# Tuning a helical minibinder against a benzoyl-CoA reductase subunit

The target was a subunit of benzoyl-CoA reductase, an enzyme of anaerobic aromatic degradation.

Target sequence: MKQVSFADDDVTDVGTVAKGAVFLFPSARTAADVGAEEGRGLRCNAEGKIIDFAVNEKCAAGAGAFTEAMGRALQVSVEEMGPLSLKSNKKIPMNAQCAVFAESEVVTLVHAKTPKEDIARAVHDAISSRIVSMIRRVGLENDMVLCGGVAYNVGFIRSMEEALDVKALVPDEPEFVSAIGAAIIAAERA

The site was mostly helical. A stretch running from Glu175 to Ala187 presented Phe176, Ile180, Ile184 and a series of alanines. Phe23 and Leu24 extended this nonpolar surface, and acidic residues, including Glu68, Asp172 and Glu173, lay around it.

The starting binder had 64 residues and faced the site with two helices: MHYESDPRGKSSRLQAMLMALAEELFSALEKDMKPKGKYGKEDIRKYERRFERLYNKYAKFLLQ

A model of the two together, with the target as the first chain:
Amino acid sequence: MKQVSFADDDVTDVGTVAKGAVFLFPSARTAADVGAEEGRGLRCNAEGKIIDFAVNEKCAAGAGAFTEAMGRALQVSVEEMGPLSLKSNKKIPMNAQCAVFAESEVVTLVHAKTPKEDIARAVHDAISSRIVSMIRRVGLENDMVLCGGVAYNVGFIRSMEEALDVKALVPDEPEFVSAIGAAIIAAERA
Amino acid sequence: MHYESDPRGKSSRLQAMLMALAEELFSALEKDMKPKGKYGKEDIRKYERRFERLYNKYAKFLLQ
């Protein structure tokens, strides 16, 4: 494979996500790729070519790490945080901009005996608001794909769908969308 | 672009595609494995089977 210009890691990363998303879901035009440390939002055309994208800073977009930290504060496993949040019928505001401040809010709510499901929902809504901001920046165009390791989390999916008023497409193995895209791009360049 | 009409380029593109798929799947699984921090022989075997399943699934998709 010829060395191609991968000097801009953000462009390369979103390009593989777009290609993989459109391959798996031909109707995909917007994708959110949310991992432990970074979140990416992108809009693309039918061929999986990027139209626009945004990348949050690590602290603002570290949805996976944030969920793990809040789960430890609730003494709830990361795997149960999503299902737990779905049991809530009450919205509690939470600051999405700073993980340290959000941890303090969780501790306060625990001491106030707030039901764990309501706290878990607040956590997922806070995480989702960061990603929603990115998606609105690049422009939401249906259909929207959620991918990255955080997209296994049903609570995250629910919060995103509510905030954006969409039905998201989620692949069976959401964390490997970029691998599929990288394979397609490699074939195109061979 | 009409790669399907160039027989000499088809095998090279297939090799590049499958190699990239394998490399990226392995990298993604290795990253997912590291944050857990608890690995015995059976954990490693579970990741190996997961790699094989994902590779076979997506290689088949890409070849269709």

Nothing here was measured: the structures and the effects on binding were all predicted by computation. Each step was made on the best design so far and compared with it.

## Step 1: Glu42→Lys and Leu54→Ala

Both substitutions fell in binder helix 2. Glu42 had no stable contact with the target, while Leu54 rested against target Glu173 and Phe176. From the prediction, it seemed that the pair left affinity far lower, and it was dropped.

The variant could not be placed on the target with confidence. The charge reversal, the smaller side chain or their combination could have been responsible.

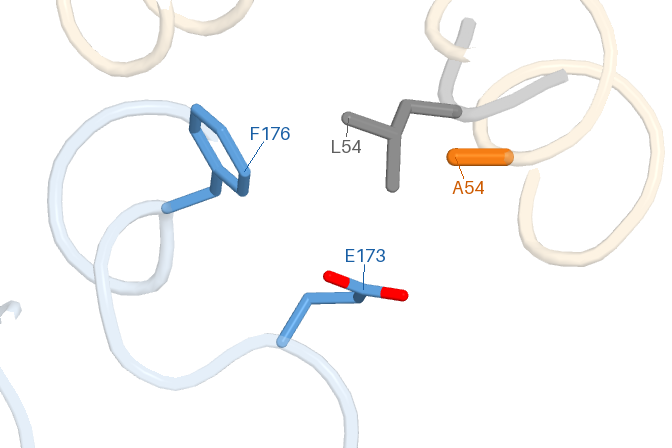
Leu54→Ala near target Glu173 and Phe176, with the variant laid onto the earlier pose, the old side chain gray, the new one orange and target residues blue. Here and below, any dashes link polar atoms that lie close in one sampled model; the discussion ignores those that don't recur across predictions.

## Step 2: Glu24→Trp

Glu24, in binder helix 1, lay across target Ala179 and Ala182. As a result of the change to tryptophan, predicted affinity decreased sharply, so glutamate stayed.

No reliable binding mode emerged. Alanines let a partner helix approach closely, and there was probably too little room for an indole ring.

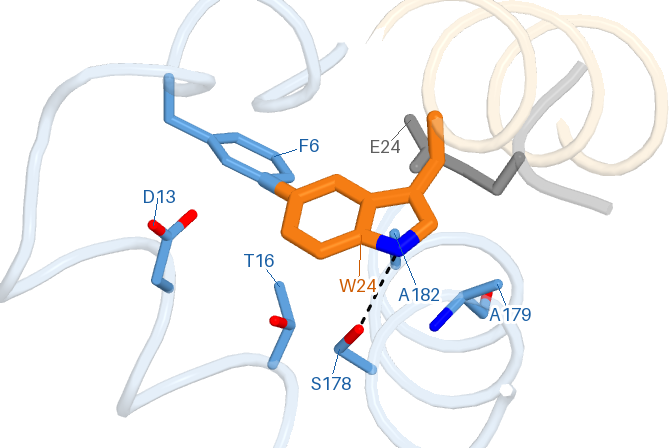
Glu24→Trp among target residues including Ser178, Ala179 and Ala182.

## Step 3: Phe61→Leu

Near the end of binder helix 2, Phe61 touched target Phe23 and Leu24. On this prediction, leucine would make binding much stronger, and it was carried forward.

Leu61 kept only the contact with Phe23. A smaller, more adaptable hydrophobic side chain may have let the helix end settle better, though the contacts alone did not explain so large a gain.

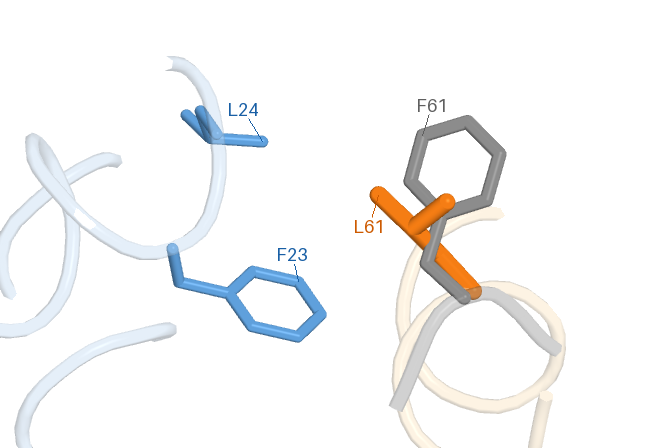
Phe61→Leu beside target Phe23 and Leu24.

## Step 4: Ala16→Ile and Leu21→Thr

In binder helix 1, Ala16 sat against target Ala186, and Leu21 grazed target Ala179 and Ala183. Under this variant, the modelled interaction was strongly disfavoured, and neither substitution was kept.

The binder's position became uncertain. Isoleucine added bulk at a close approach, threonine put a hydroxyl by a nonpolar surface, and both are β-branched and less suited to a helix than the residues they replaced. Any of these might have contributed.

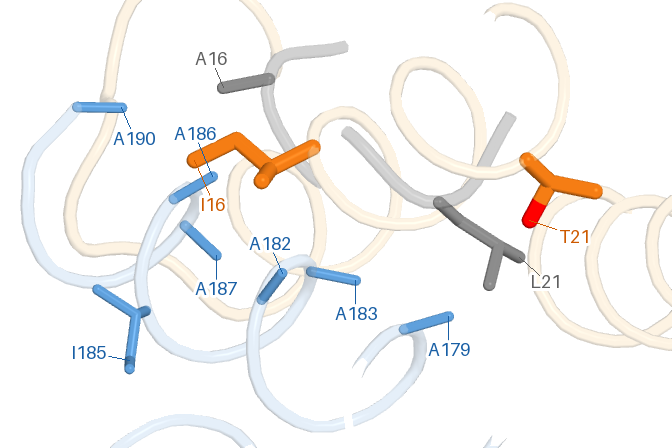
Ala16→Ile and Leu21→Thr laid onto the earlier pose, near target Ala179, Ala183 and Ala186.

## Step 5: Met17→Phe

Met17 reached from binder helix 1 over target Ala183 and Ala187. Phenylalanine appeared to leave computed affinity much lower, and methionine was retained.

The prediction gave no dependable arrangement of the complex. Methionine can bend to follow a shallow surface, which a rigid ring presumably could not do here.

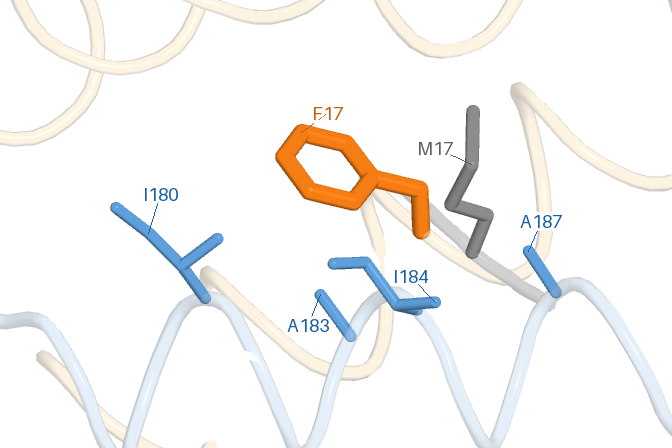
Met17→Phe with target Ile180, Ala183, Ile184 and Ala187.

## Step 6: Ser5→Leu

Ser5 lay in the binder's N-terminal loop, with no lasting target contact. After the change to leucine, predicted affinity held about level, and the substitution was not adopted.

Leu5 found no partner either, so its added hydrophobic surface probably had nothing to bury against.

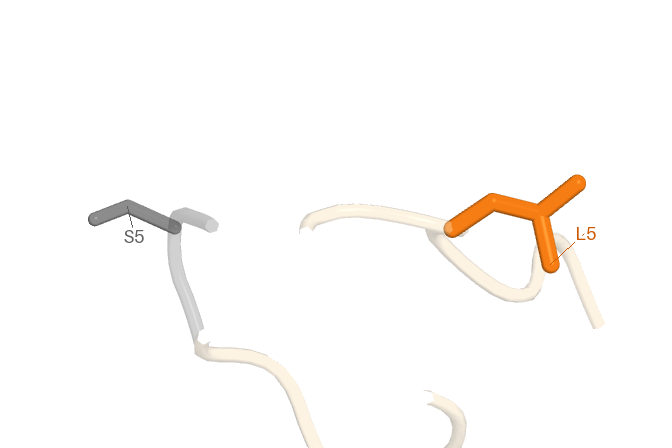
Ser5→Leu, with the old binder laid onto the new pose and no target residue near enough to draw.

## Step 7: Arg13→Met and Tyr58→Trp

Arg13 in binder helix 1 touched target Ala190, and Tyr58 in helix 2 lay against target Glu173 and Ile180. On this prediction, the two substitutions would make binding far weaker, and both were discarded.

Met13 added a contact with target Ala187, and Trp58 with target Leu24, but binder Leu25 came away from target Ala179. The larger ring may have shifted the binder at the expense of central packing, although its effect was not isolated.

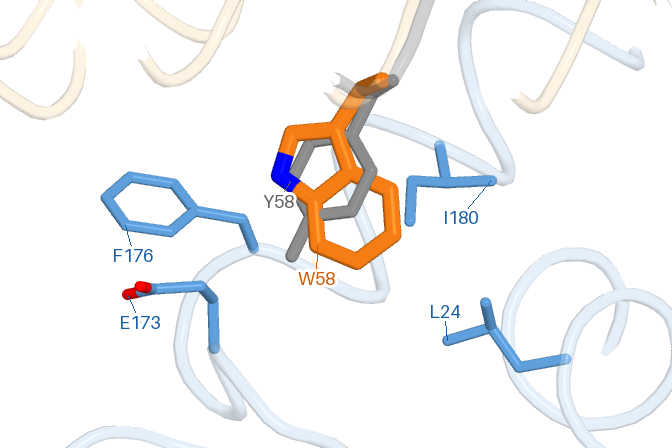
Tyr58→Trp with target Leu24, Glu173, Phe176 and Ile180.

## Step 8: Pro35→Arg

Pro35, at the far end of binder helix 1, made no persistent contact with the target. With arginine there, the modelled interaction was favoured, and Arg35 joined Leu61 in the best design so far.

Arg35 formed a salt bridge with target Glu68. The substitution also removed a proline, which constrains the backbone and lacks the amide hydrogen used in helical hydrogen bonds. The gain could therefore have come from the backbone, without depending on the new charge.

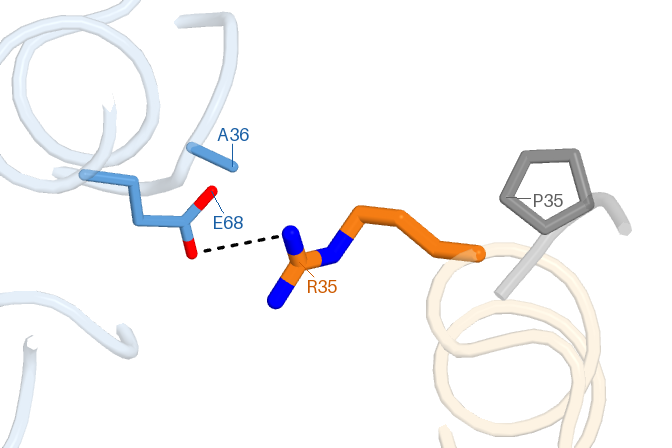
Pro35→Arg near target Ala36 and Glu68, with the old binder laid onto the new pose.

## Step 9: Met17→Leu

Binder Met17, still covering target Ala183 and Ala187, was this time replaced by leucine. That seemed to leave predicted affinity far lower, so methionine again stayed.

Leu17 touched the same alanines, so the contacts offered no explanation. Taken with the phenylalanine result, the loss suggested that this spot suited a slender, unbranched chain, and that hydrophobicity alone was insufficient.

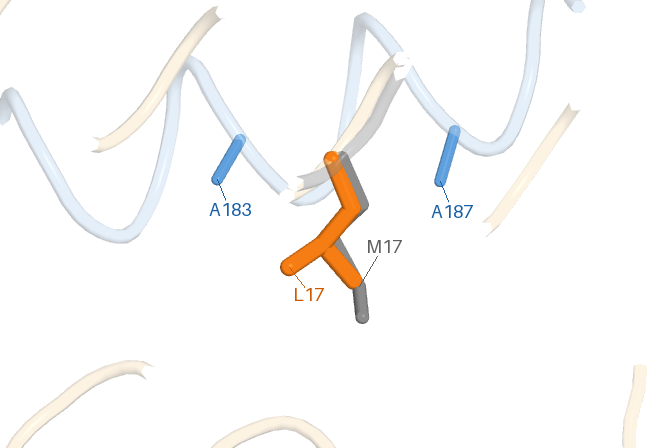
Met17→Leu against target Ala183 and Ala187.

## Step 10: Ala28→Ile and Leu54→Ala

Ala28 in binder helix 1 and Leu54 in helix 2 both met target Phe176, and Leu54 also touched target Glu173. As a result of the pair, computed affinity increased, and both were carried forward.

Ile28 and Ala54 each contacted Phe176. Position 54 no longer reached Glu173, which now took a salt bridge from binder Lys57 and a hydrogen bond from binder Tyr58. Binder Leu21 settled onto target Ala179, and binder Asp32 was no longer near the like charge of target Glu175. Binder Arg50, however, lost its links to target Tyr152 and Glu173.

Adding bulk on one helix while removing it from the other may have seated the binder better around Phe176. Neither substitution could take the credit alone, and the contrast with step 1 showed how differently Leu54→Ala could fare in other company.

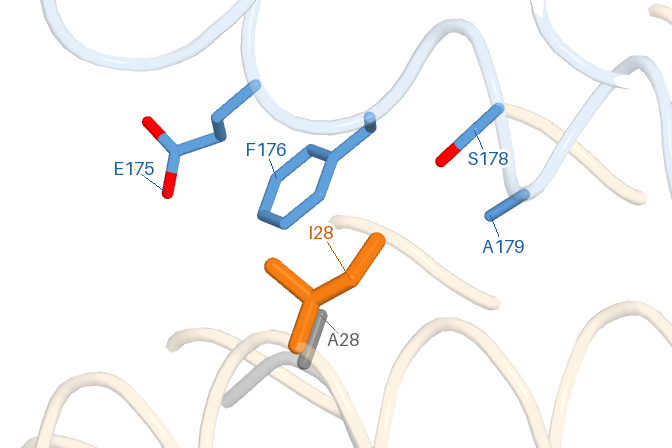
Ala28→Ile with target Glu175, Phe176, Ser178 and Ala179.

## Step 11: Arg50→Asp

Arg50, in binder helix 2, formed a salt bridge with target Glu175. On this prediction, aspartate would make binding much weaker, and arginine was kept.

Asp50 touched target Phe176 but placed a negative charge beside Glu175. Binder Ile28 and Leu29 lost hold of Phe176, binder Glu24 moved from target Ala182 to Ser178, and binder Ala20 met Ala182. Turning attraction into repulsion probably displaced the binder.

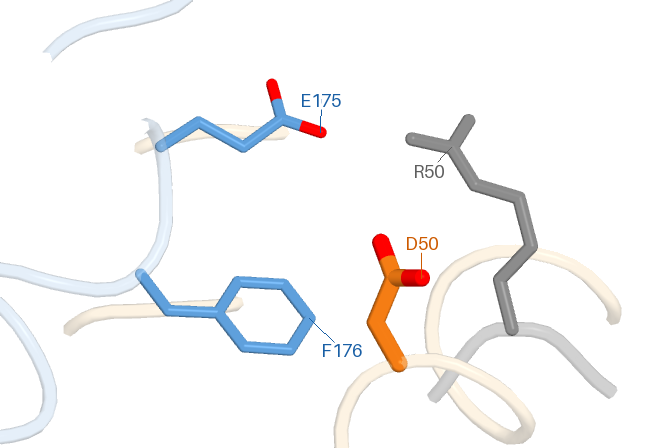
Arg50→Asp beside target Glu175 and Phe176.

## Step 12: Leu25→Pro and Lys57→Ala

Leu25 in binder helix 1 nestled against target Phe176 and Ala179, while Lys57 in helix 2 made salt bridges with target Asp172 and Glu173. Under this variant, interaction was predicted to be heavily disfavoured, and the pair was set aside.

No convincing placement was found. A mid-helix proline likely distorted the backbone, and alanine could not pair with the acidic loop, but their shares in the loss could not be separated.

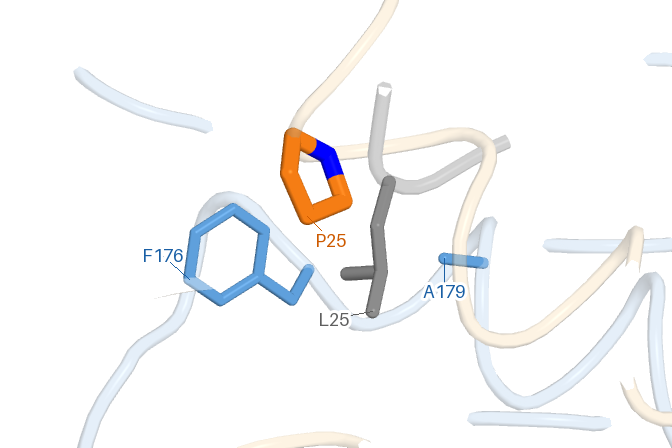
Leu25→Pro laid onto the earlier pose, near target Phe176 and Ala179.

## Step 13: Glu24→Asp and Ala54→Thr

Binder Glu24 lay over target Ala179 and Ala182, and binder Ala54 touched target Phe176. The substitutions appeared to leave expected affinity roughly where it was, and neither was taken up.

The shorter Asp24 reached only Ala179, while Thr54 stayed against Phe176. Both positions apparently tolerated a modest change in size, unless opposing effects cancelled.

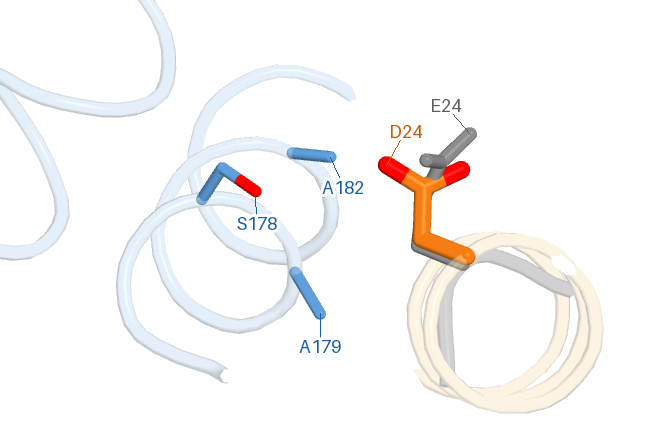
Glu24→Asp with target Ser178, Ala179 and Ala182.

## Step 14: Arg13→Tyr

Arg13, early in binder helix 1, touched Ala190 at the target's C-terminus. With tyrosine in its place, predicted affinity more or less held, and arginine remained.

Tyr13 leaned on target Ala187 instead, and binder Arg8 gained a hydrogen bond to the backbone of Ala190. This edge of the interface seemed able to trade contacts at little cost.

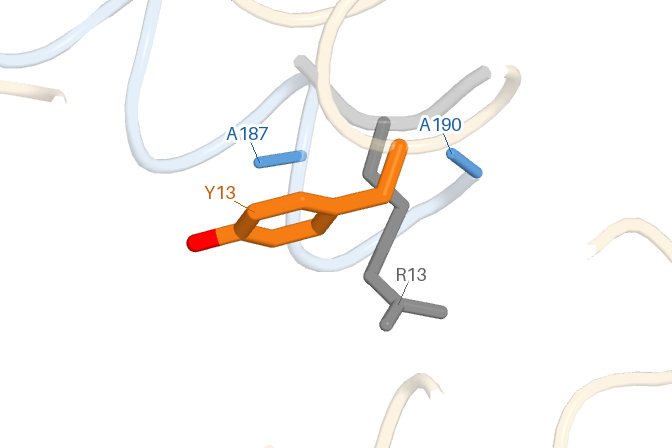
Arg13→Tyr near target Ala187 and Ala190.

## Step 15: Arg35→Val

Binder Arg35 rested on target Ala36 and paired with target Glu68. On this prediction, valine would make binding little different, so the design was left unchanged.

Val35 only brushed target Glu37, and binder Lys57 lost its salt bridge to target Asp172. Since the Glu68 pairing proved dispensable, the gain in step 8 more likely came from removing proline.

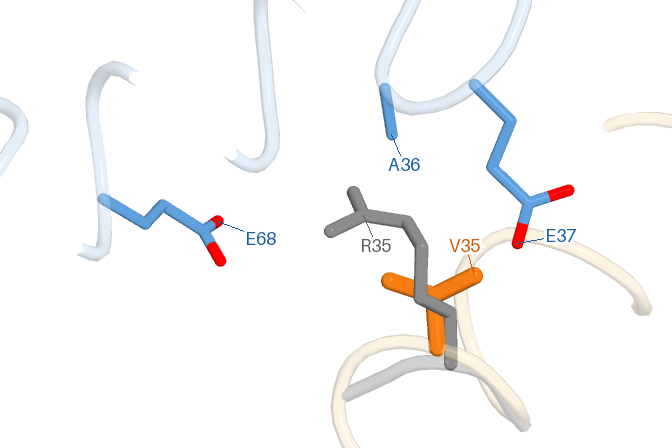
Arg35→Val with target Ala36, Glu37 and Glu68.

## The final design and what the target wants

The best design overall carried Ala28→Ile, Pro35→Arg, Leu54→Ala and Phe61→Leu. Its interface was confidently modelled, and it was predicted to bind far better than the starting binder.

Final sequence: MHYESDPRGKSSRLQAMLMALAEELFSILEKDMKRKGKYGKEDIRKYERRFERAYNKYAKLLLQ

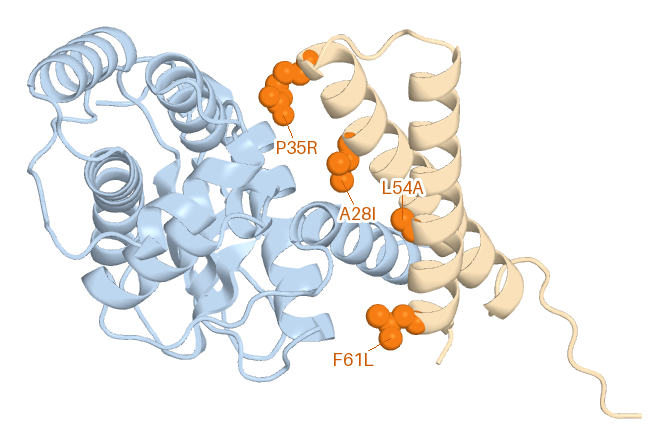
The final complex, with the target pale blue, the binder pale orange and the side chains that differ from the start as orange spheres.

The predictions favoured a closely fitted hydrophobic collar around target Phe176, made by binder Leu25, Ile28, Leu29 and Tyr58, with a small residue at 54. Along the target's alanine face they preferred flexible methionine at binder position 17, flanked by Ala16 and Leu21. Against target Phe23 they preferred leucine to phenylalanine at binder position 61, alongside Leu62.

They also favoured positive charge toward target Asp172, Glu173 and Glu175, most clearly at binder Arg50 and probably at Lys57. Binder position 35 did as well with valine as with arginine, and positions 5 and 13 tolerated the single substitutions tried.

On these predictions, the things to avoid in the binder were bulky rings at 17 and 24, branching at 17, an acid at 50 and proline in helix 1. Tryptophan at 58, isoleucine at 16 and threonine at 21 were also suspect, though each was tried only alongside another substitution.